**Scientist:** The target is a dinitrogenase iron-molybdenum cofactor biosynthesis protein from Methanosarcinales: MKICATAESDNLDAAVAQHFGKSPYFIFVDSVTMEWEVVENPADRTEKGAGMQVAPILIERDVDLLITGKVGTNTSQILATAEIKVVQGVTGSVREALEEHKKMWTE

The starting binder is a nanobody, numbered sequentially: EVQLVESGGGLVQPGGSLRLSCAASGGDSSINSMGWFRQAPGKEREFVAAINVRLGLTAYADSVKGRFTISADNSKNTAYLQMNSLKPEDTAVYYCAKLGGGSSRDWGQGTLVTVSS

Predicted structure:
């Protein structure tokens, strides 16, 4: 399973970013190997609709699960269309969030 | 293993229309969550459109919204991309792919769309 978490900085100890499209960083994690990669958000984070610009990146990277604070309605529709599961309302560090939701990729 | 074959590309003038087809065969060939992507020369592959038949949802990149329409016909195991009001910047090789399910993606050869006067 390929996981994306929104992150306030470039490592797993970063806080989960609370707005999907305006996240400074995205951390991509392979749930089998637990290898991870950080990508700086390429979208203009000051613009409205940033989530609409970012969601395709998750689709292109074959993401199965997104861990984040919240996702806008239009962006949520794009993710649902691509069968990307979304866990919203996540707080704490990316590392903690991965441990807390581990059952979603071990089932 | 499912196999996807793109067709319907060609040369068209700006403002013209084309309909692309994505035929699925083998494995689980039913159309549910499918996407269209495109790659212009010298650029990375980008998302164009997606459909989820079970959920009744469609999604489009901002650059094509209002001009392109994705659909599916499960009696033919085929997804379609209707492209209207074509522009030179739509010139690319177009690929279809099955989305979701945690699977690795096998890209086909694609179908070339050239929009030029």
């Amino acid at each position: 399973m390929k996981i994306c978490a929104t992150a306030e900085s470039d490592n797993l100890d970063a806080a989960v970013a609370q707005h999907f499209g305006k996240s400074p960083y995205f951390i991509f994690v392979d749930s089998v190997t637990m290898e991870w990669e950080v990508v700086e958000n390429p979208a203009d984070r000051t613009e409205k609709g940033a989530g609409m610009q970012v969601a395709p990146i998750l689709i292109e990277r074959d993401v199965d699960l997104l861990i984040t604070g919240k996702v806008g309605t239009n962006t949520s529709q794009i993710l649902a269309t691509a069968e990307i599961k979304v866990v919203q309302g996540v707080t704490g560090s990316v590392r903690e969030a991965l441990e807390e939701h581990k059952k979603m990729w071990t089932e | 293993e499912v196999q996807l074959v793109e067709s319907g590309g060609g040369l068209v003038q700006p403002g013209g229309s084309l309909r692309l087809s994505c035929a699925a065969s083998g494995g689980d060939s039913s159309i549910n969550s499918m996407g269209w992507f495109r790659q212009a020369p010298g650029k990375e592959r980008e998302f164009v459109a997606a459909i989820n038949v079970r959920l009744g949802l469609t999604a489009y990149a901002d650059s094509v919204k209002g001009r392109f329409t994705i659909s599916a016909d499960n009696s033919k195991n085929t997804a379609y991309l209707q492209m209207n009001s074509l522009k030179p910047e739509d010139t690319a090789v177009y690929y279809c792919a099955k989305l979701g399910g945690g699977s690795s993606r096998d890209w086909g050869q694609g179908t070339l769309v050239t929009v030029s006067s």

How does it sit?

**Colleague:** All structures and binding outcomes here are computed, not measured. Its framework residues F37 and F47 rest on target I59, while CDR2 covers target Q77 to T81. Binder N32, N52 and R54 engage target E83, and CDR3 reaches target D62 and D64.

**Scientist:** After I51T and N52L, how well does it bind?

**Colleague:** Probably far less well, with no reliable pose. Binder I51 only grazes target T81, but N52 hydrogen-bonds to that residue's backbone and to target E83, which leucine's side chain cannot do.

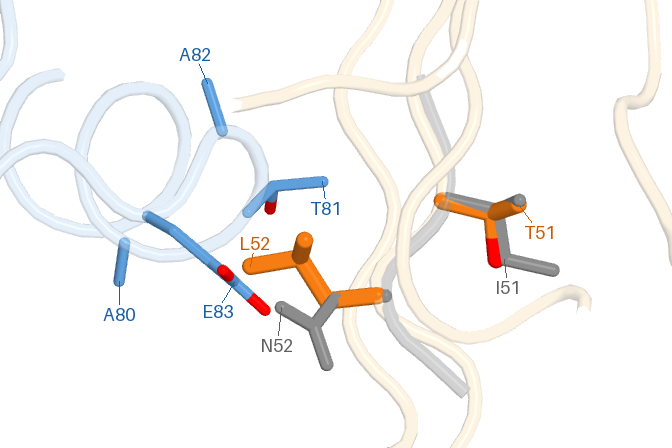
N52L and I51T near target T81 and E83, with old side chains gray, new ones orange and target residues blue. These views use one predicted model apiece and draw its polar contacts as dashes; the description keeps to bonds found in a majority of the models.

**Scientist:** Do T58Q and R105Y hold the target more firmly?

**Colleague:** No, far less firmly, by prediction. Binder T58's backbone bonds to target Q77, and R105 forms a salt bridge with target D62. The variant finds no convincing placement, perhaps because tyrosine lacks the charge.

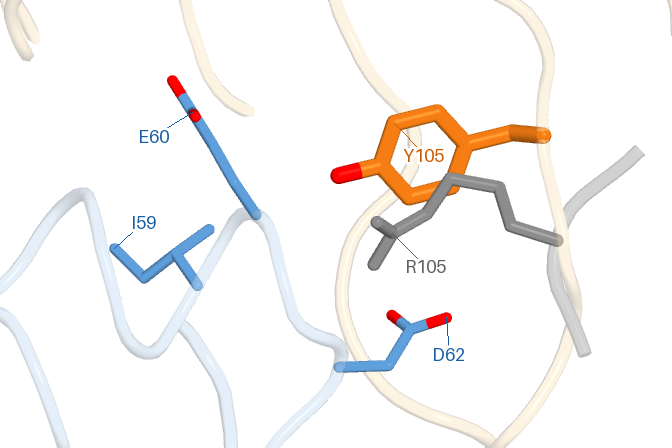
R105Y beside target I59, E60 and D62.

**Scientist:** Evaluate I51Y, L57F and G102N: better, worse or equivalent?

**Colleague:** A far worse predicted binder, with no dependable pose. Binder L57 lies against target Q77, A80 and T81, and G102's backbone bonds to target D64. All three substitutions add bulk, so crowding is plausible.

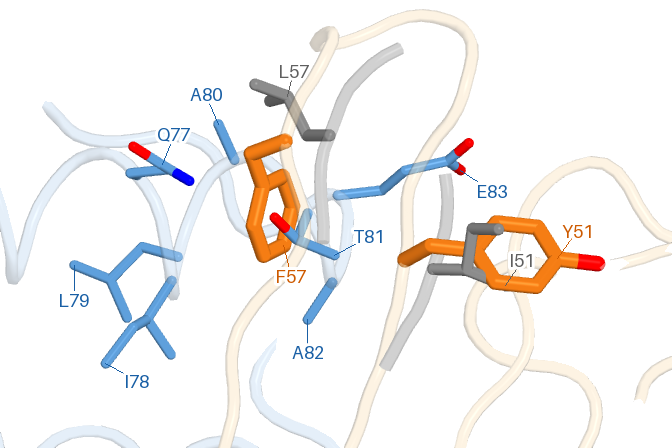
L57F and I51Y overlaid on the earlier pose, near target Q77 to E83.

**Scientist:** Would you expect L55E and L57T to loosen the hold?

**Colleague:** No, the modelled hold tightens, making this the running best. Binder T57 trades leucine's packing for a hydrogen bond to target T81, which may suit that polar side chain. Position 55 stops brushing target A80, and the gain comes despite binder N52 and R54 releasing target E83.

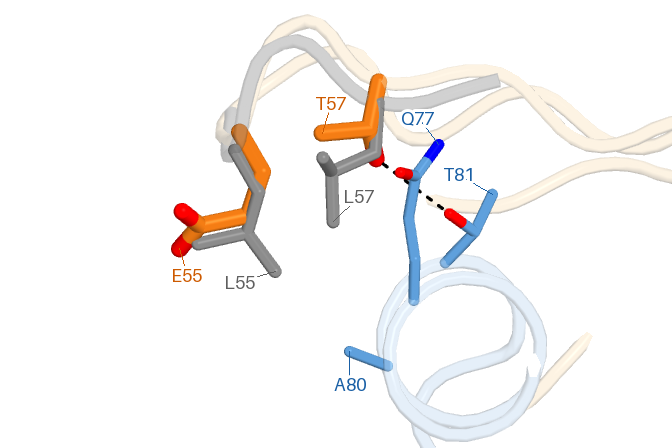
L57T and L55E beside target Q77, A80 and T81.

**Scientist:** How does it bind after adding D28G, E55K and G102N?

**Colleague:** Probably less well. Binder N102 merely skims target M1 and D64, losing glycine's backbone bond to the latter. Binder K55 grazes target A80, and position 28 has no lasting contact. No single cause is isolated.

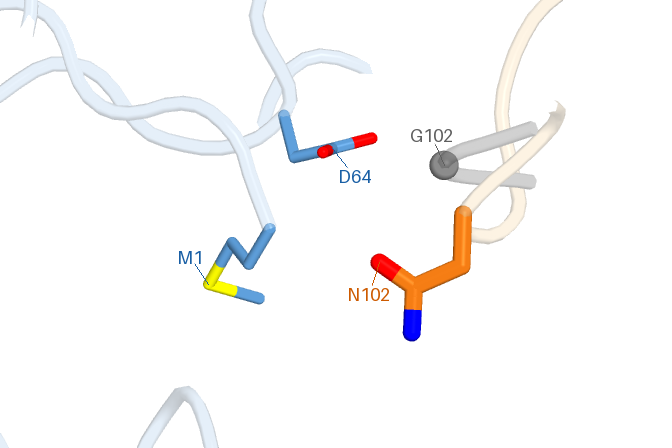
G102N near target M1 and D64.

**Scientist:** Is binding firmer with T58N and R105A than in the running best?

**Colleague:** No, it is predicted to be much weaker, with no trustworthy pose. Binder T58 bonds to target Q77 through its backbone, while R105 now grips both target D62 and the backbone of I59. Alanine likely removes an anchor.

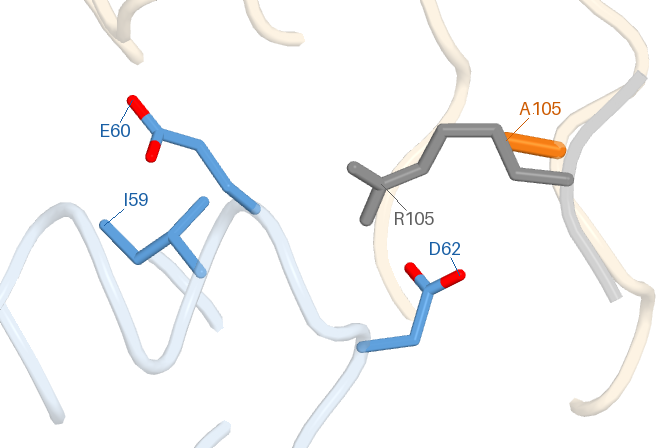
R105A overlaid on the earlier pose, near target I59, E60 and D62.

**Scientist:** Are N52T and R105Y better, worse or equivalent?

**Colleague:** Far worse in the prediction, which settles on no pose. This step alters both binder N52's hold on target T81 and R105's on target D62, so either could be responsible.

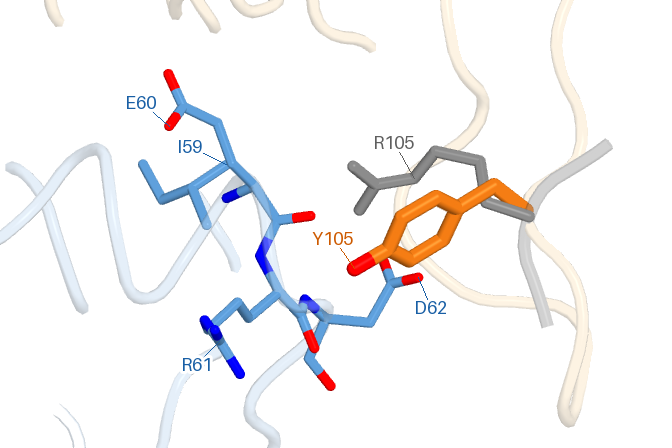
R105Y overlaid on the earlier pose, near target I59 to D62.

**Scientist:** Would I51T and A59M loosen the hold?

**Colleague:** Yes, greatly, as modelled. Binder A59 nestles against target I78 and T81; methionine keeps only I78, while position 51 still grazes T81. Binder F47 loses target P56, and T58 its bond to target Q77, suggesting that the longer side chain wedges the surfaces apart.

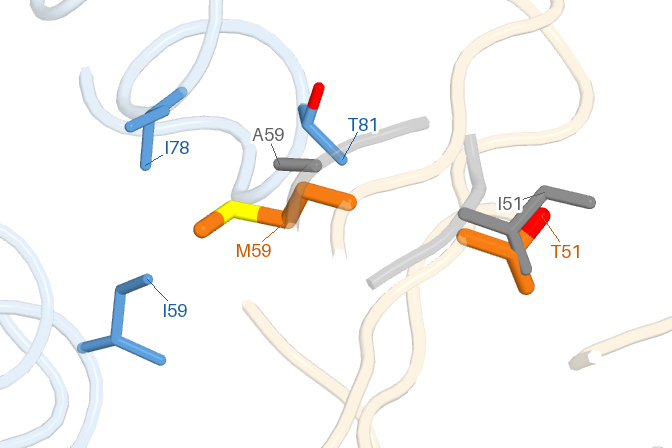
A59M and I51T near target I59, I78 and T81.

**Scientist:** After V53R, G102S and S104N, how well does it bind?

**Colleague:** Probably better, and all three carry forward. Binder S33 gains a backbone bond to target E83, and N104 brushes target D62. Yet position 102 releases target D64, binder L99 leaves target I59, and R53 makes no steady contact, so the contacts don't clearly explain the gain.

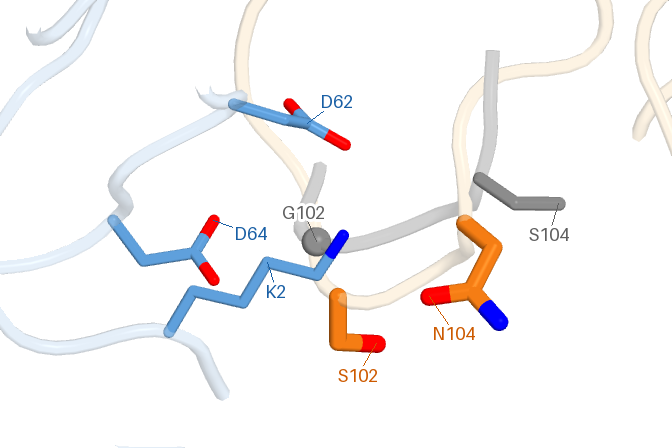
G102S and S104N near target K2, D62 and D64.

**Scientist:** Do S33V, T58N and L99I give a firmer grip?

**Colleague:** No, a far weaker one is expected. Binder V33 touches target A82 and E83 without serine's hydrogen bonds, and N58 loses the bond to target Q77. Although binder I99 adds packing against target I59, the pose shifts, separating binder F47 from target E60 and breaking N32's bond to target E83.

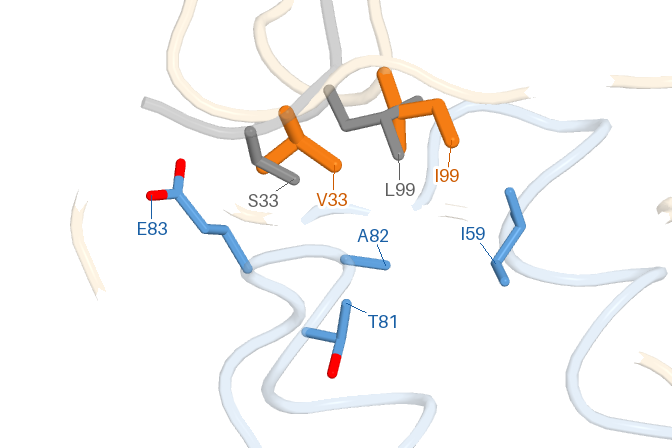
S33V and L99I near target I59, T81, A82 and E83.

**Scientist:** How do you rate A59L and G101S?

**Colleague:** Far worse for predicted binding. Binder L59 still meets target I78 and T81, and position 101 stays peripheral. Binder S33 gains a bond to target E83, but T58 again loses its bond to target Q77, hinting at limited room around binder position 59.

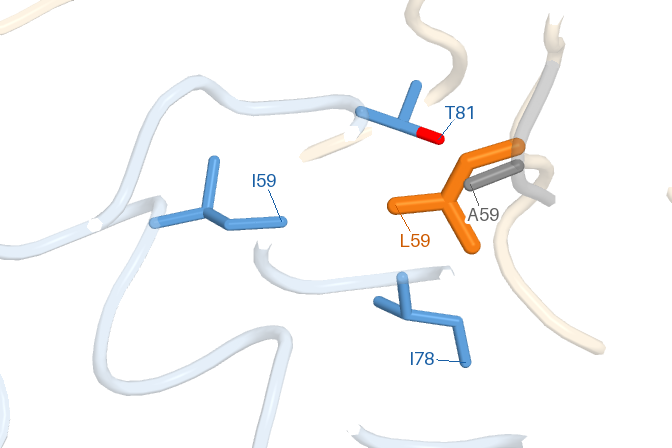
A59L beside target I59, I78 and T81.

**Scientist:** Would N32Y, S33A and T58S weaken the hold?

**Colleague:** No, the computed hold is about the same, and the running best stays. These positions give up hydrogen bonds to target E83, T81 and Q77. However, binder N52 and R54 regain target E83 and E55 settles against target A80, apparently compensating.

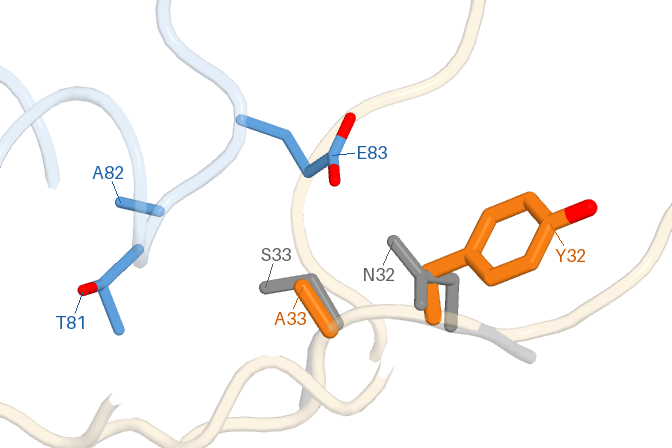
S33A and N32Y near target T81, A82 and E83.

**Scientist:** How well does it bind with N32R, S33Y and N104Y?

**Colleague:** Probably far less well, and no credible pose emerges. Binder N32 and S33 bond to target E83, while N104 only skims target D62. Tyrosine may be too large at 33, where alanine is tolerated.

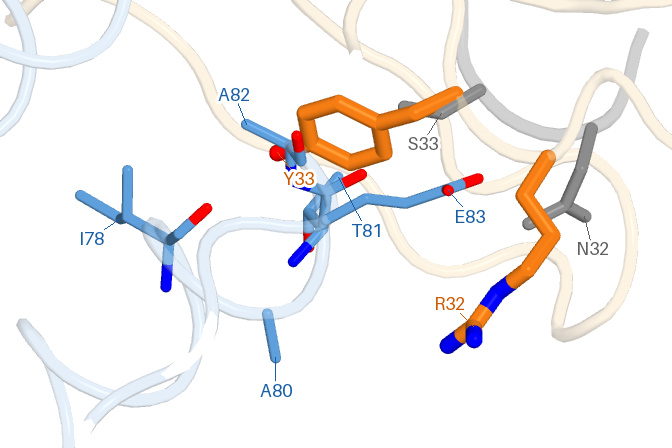
S33Y and N32R overlaid on the earlier pose, near target T81 and E83.

**Scientist:** Do L99M, S103D and N104I bind the target more firmly?

**Colleague:** No, far less firmly, according to the prediction, and the placement is uncertain. Binder L99 rests on target A82, and positions 103 and 104 border target D62, which might repel an added aspartate.

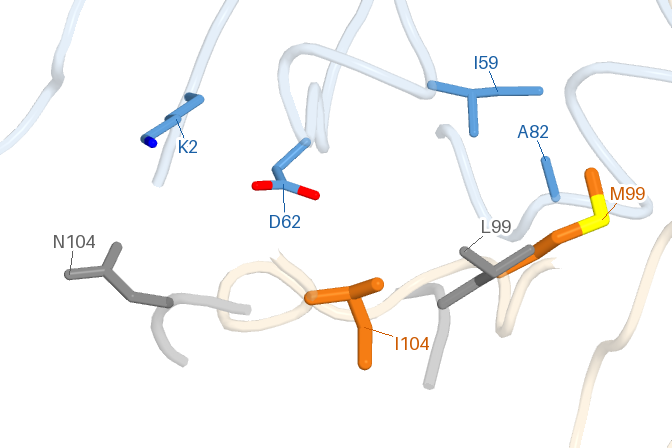
L99M and N104I near target K2, I59, D62 and A82.

**Scientist:** Evaluate N32H, N52A and R105Y.

**Colleague:** A much worse predicted binder, lacking a reliable pose. The replaced residues bond to target E83, T81 and D62 respectively, so this step probably strips too much polar support.

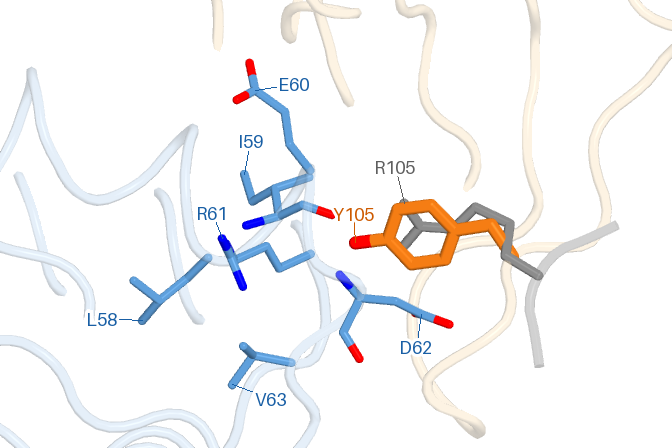
R105Y overlaid on the earlier pose, near target L58 to V63.

**Scientist:** Would you expect N32D and A59Q to loosen it?

**Colleague:** Yes, sharply, in a prediction with no clear pose. Binder D32 would bring negative charge toward target E83, and Q59 a long polar side chain toward hydrophobic target I78. Either could hurt.

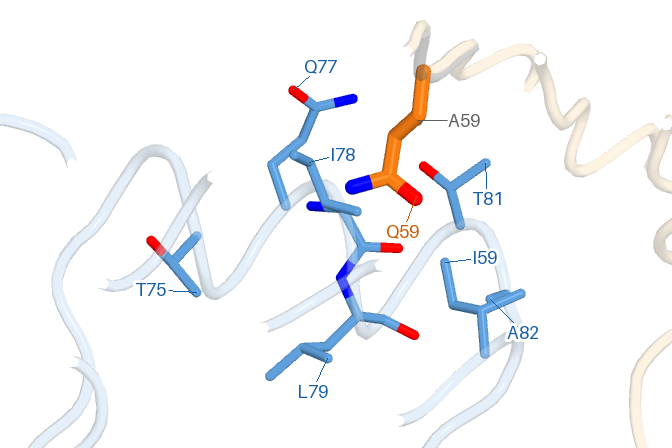
A59Q overlaid on the earlier pose, near target I59, I78 and T81.

**Scientist:** After T57I and N104R, how is binding?

**Colleague:** Probably weaker. Binder I57 lies against target A80 and T81 but lacks threonine's hydrogen bond, and R104 only brushes target D62. Despite some new packing elsewhere, binder F47 loses target I59 and its backbone bond to target E60.

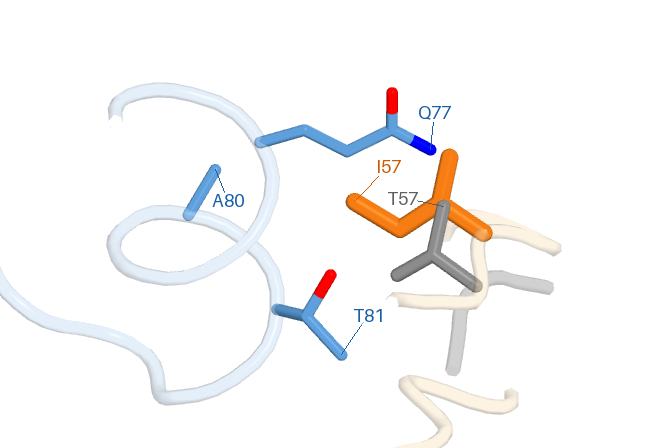
T57I beside target Q77, A80 and T81.

**Scientist:** Is the grip firmer with T57L, G101Y and N104R?

**Colleague:** No, it is modelled as looser. Binder Y101 leans on target D64, but L57 cannot keep the bond to target T81, and F47 loses target E60. That suggests a hydroxyl helps at 57, although N104R accompanies both hydrophobic replacements and could share the blame.

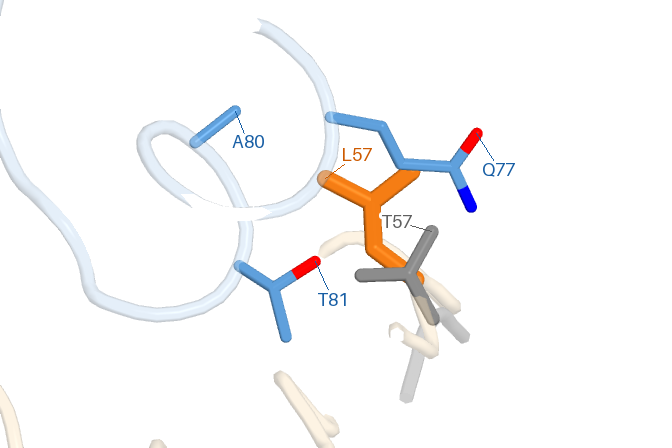
T57L beside target Q77, A80 and T81.

**Scientist:** Are D28P, S29G and R54K better, worse or equivalent?

**Colleague:** Better, by prediction, and they are kept. None of these positions steadily touches the target before or after, and binder N32 loses its bond to target E83. The contacts don't explain this; proline and glycine may reshape CDR1.

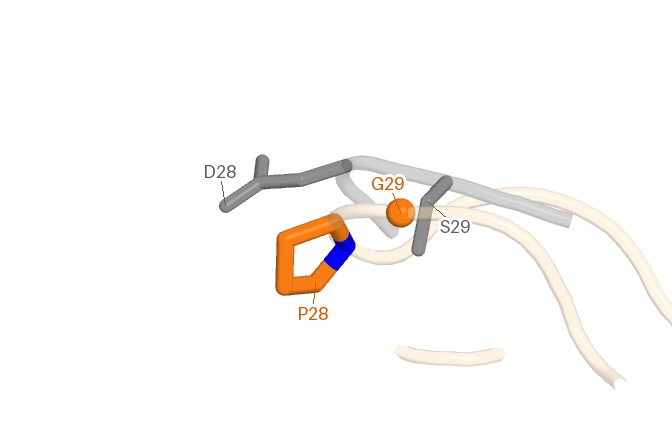
D28P and S29G, with no target residue close enough to draw.

**Scientist:** Which design is best overall?

**Colleague:** The one carrying D28P, S29G, V53R, R54K, L55E, L57T, G102S and S104N, predicted to bind far better than the start: EVQLVESGGGLVQPGGSLRLSCAASGGPGSINSMGWFRQAPGKEREFVAAINRKEGTTAYADSVKGRFTISADNSKNTAYLQMNSLKPEDTAVYYCAKLGGSSNRDWGQGTLVTVSS

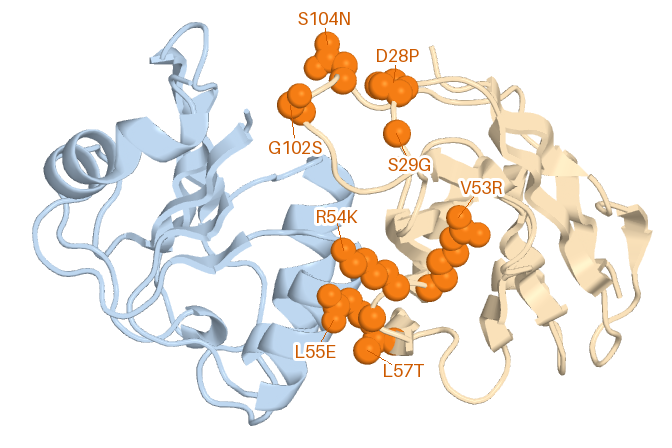
The final complex, with the target pale blue, the binder pale orange and changed side chains as orange spheres.

**Scientist:** What does this target want from a binder?

**Colleague:** The predictions favor a hydrophobic center with polar anchors. Aromatic binder F37 and F47 cover target I59 and E60, L99 meets target A82, and small A59 fits against target I78 and T81. Around them, positive binder R105 pairs with target D62, the hydroxyl-bearing S33 and T57 bond to target T81, and N52 rests against it. Contacts with target E83 seem more interchangeable.

They disfavor replacing binder R105 or N52, enlarging positions 33 or 59, making 57 hydrophobic, and adding acids beside target D62 or E83. Each step combines substitutions, so these preferences remain inferences.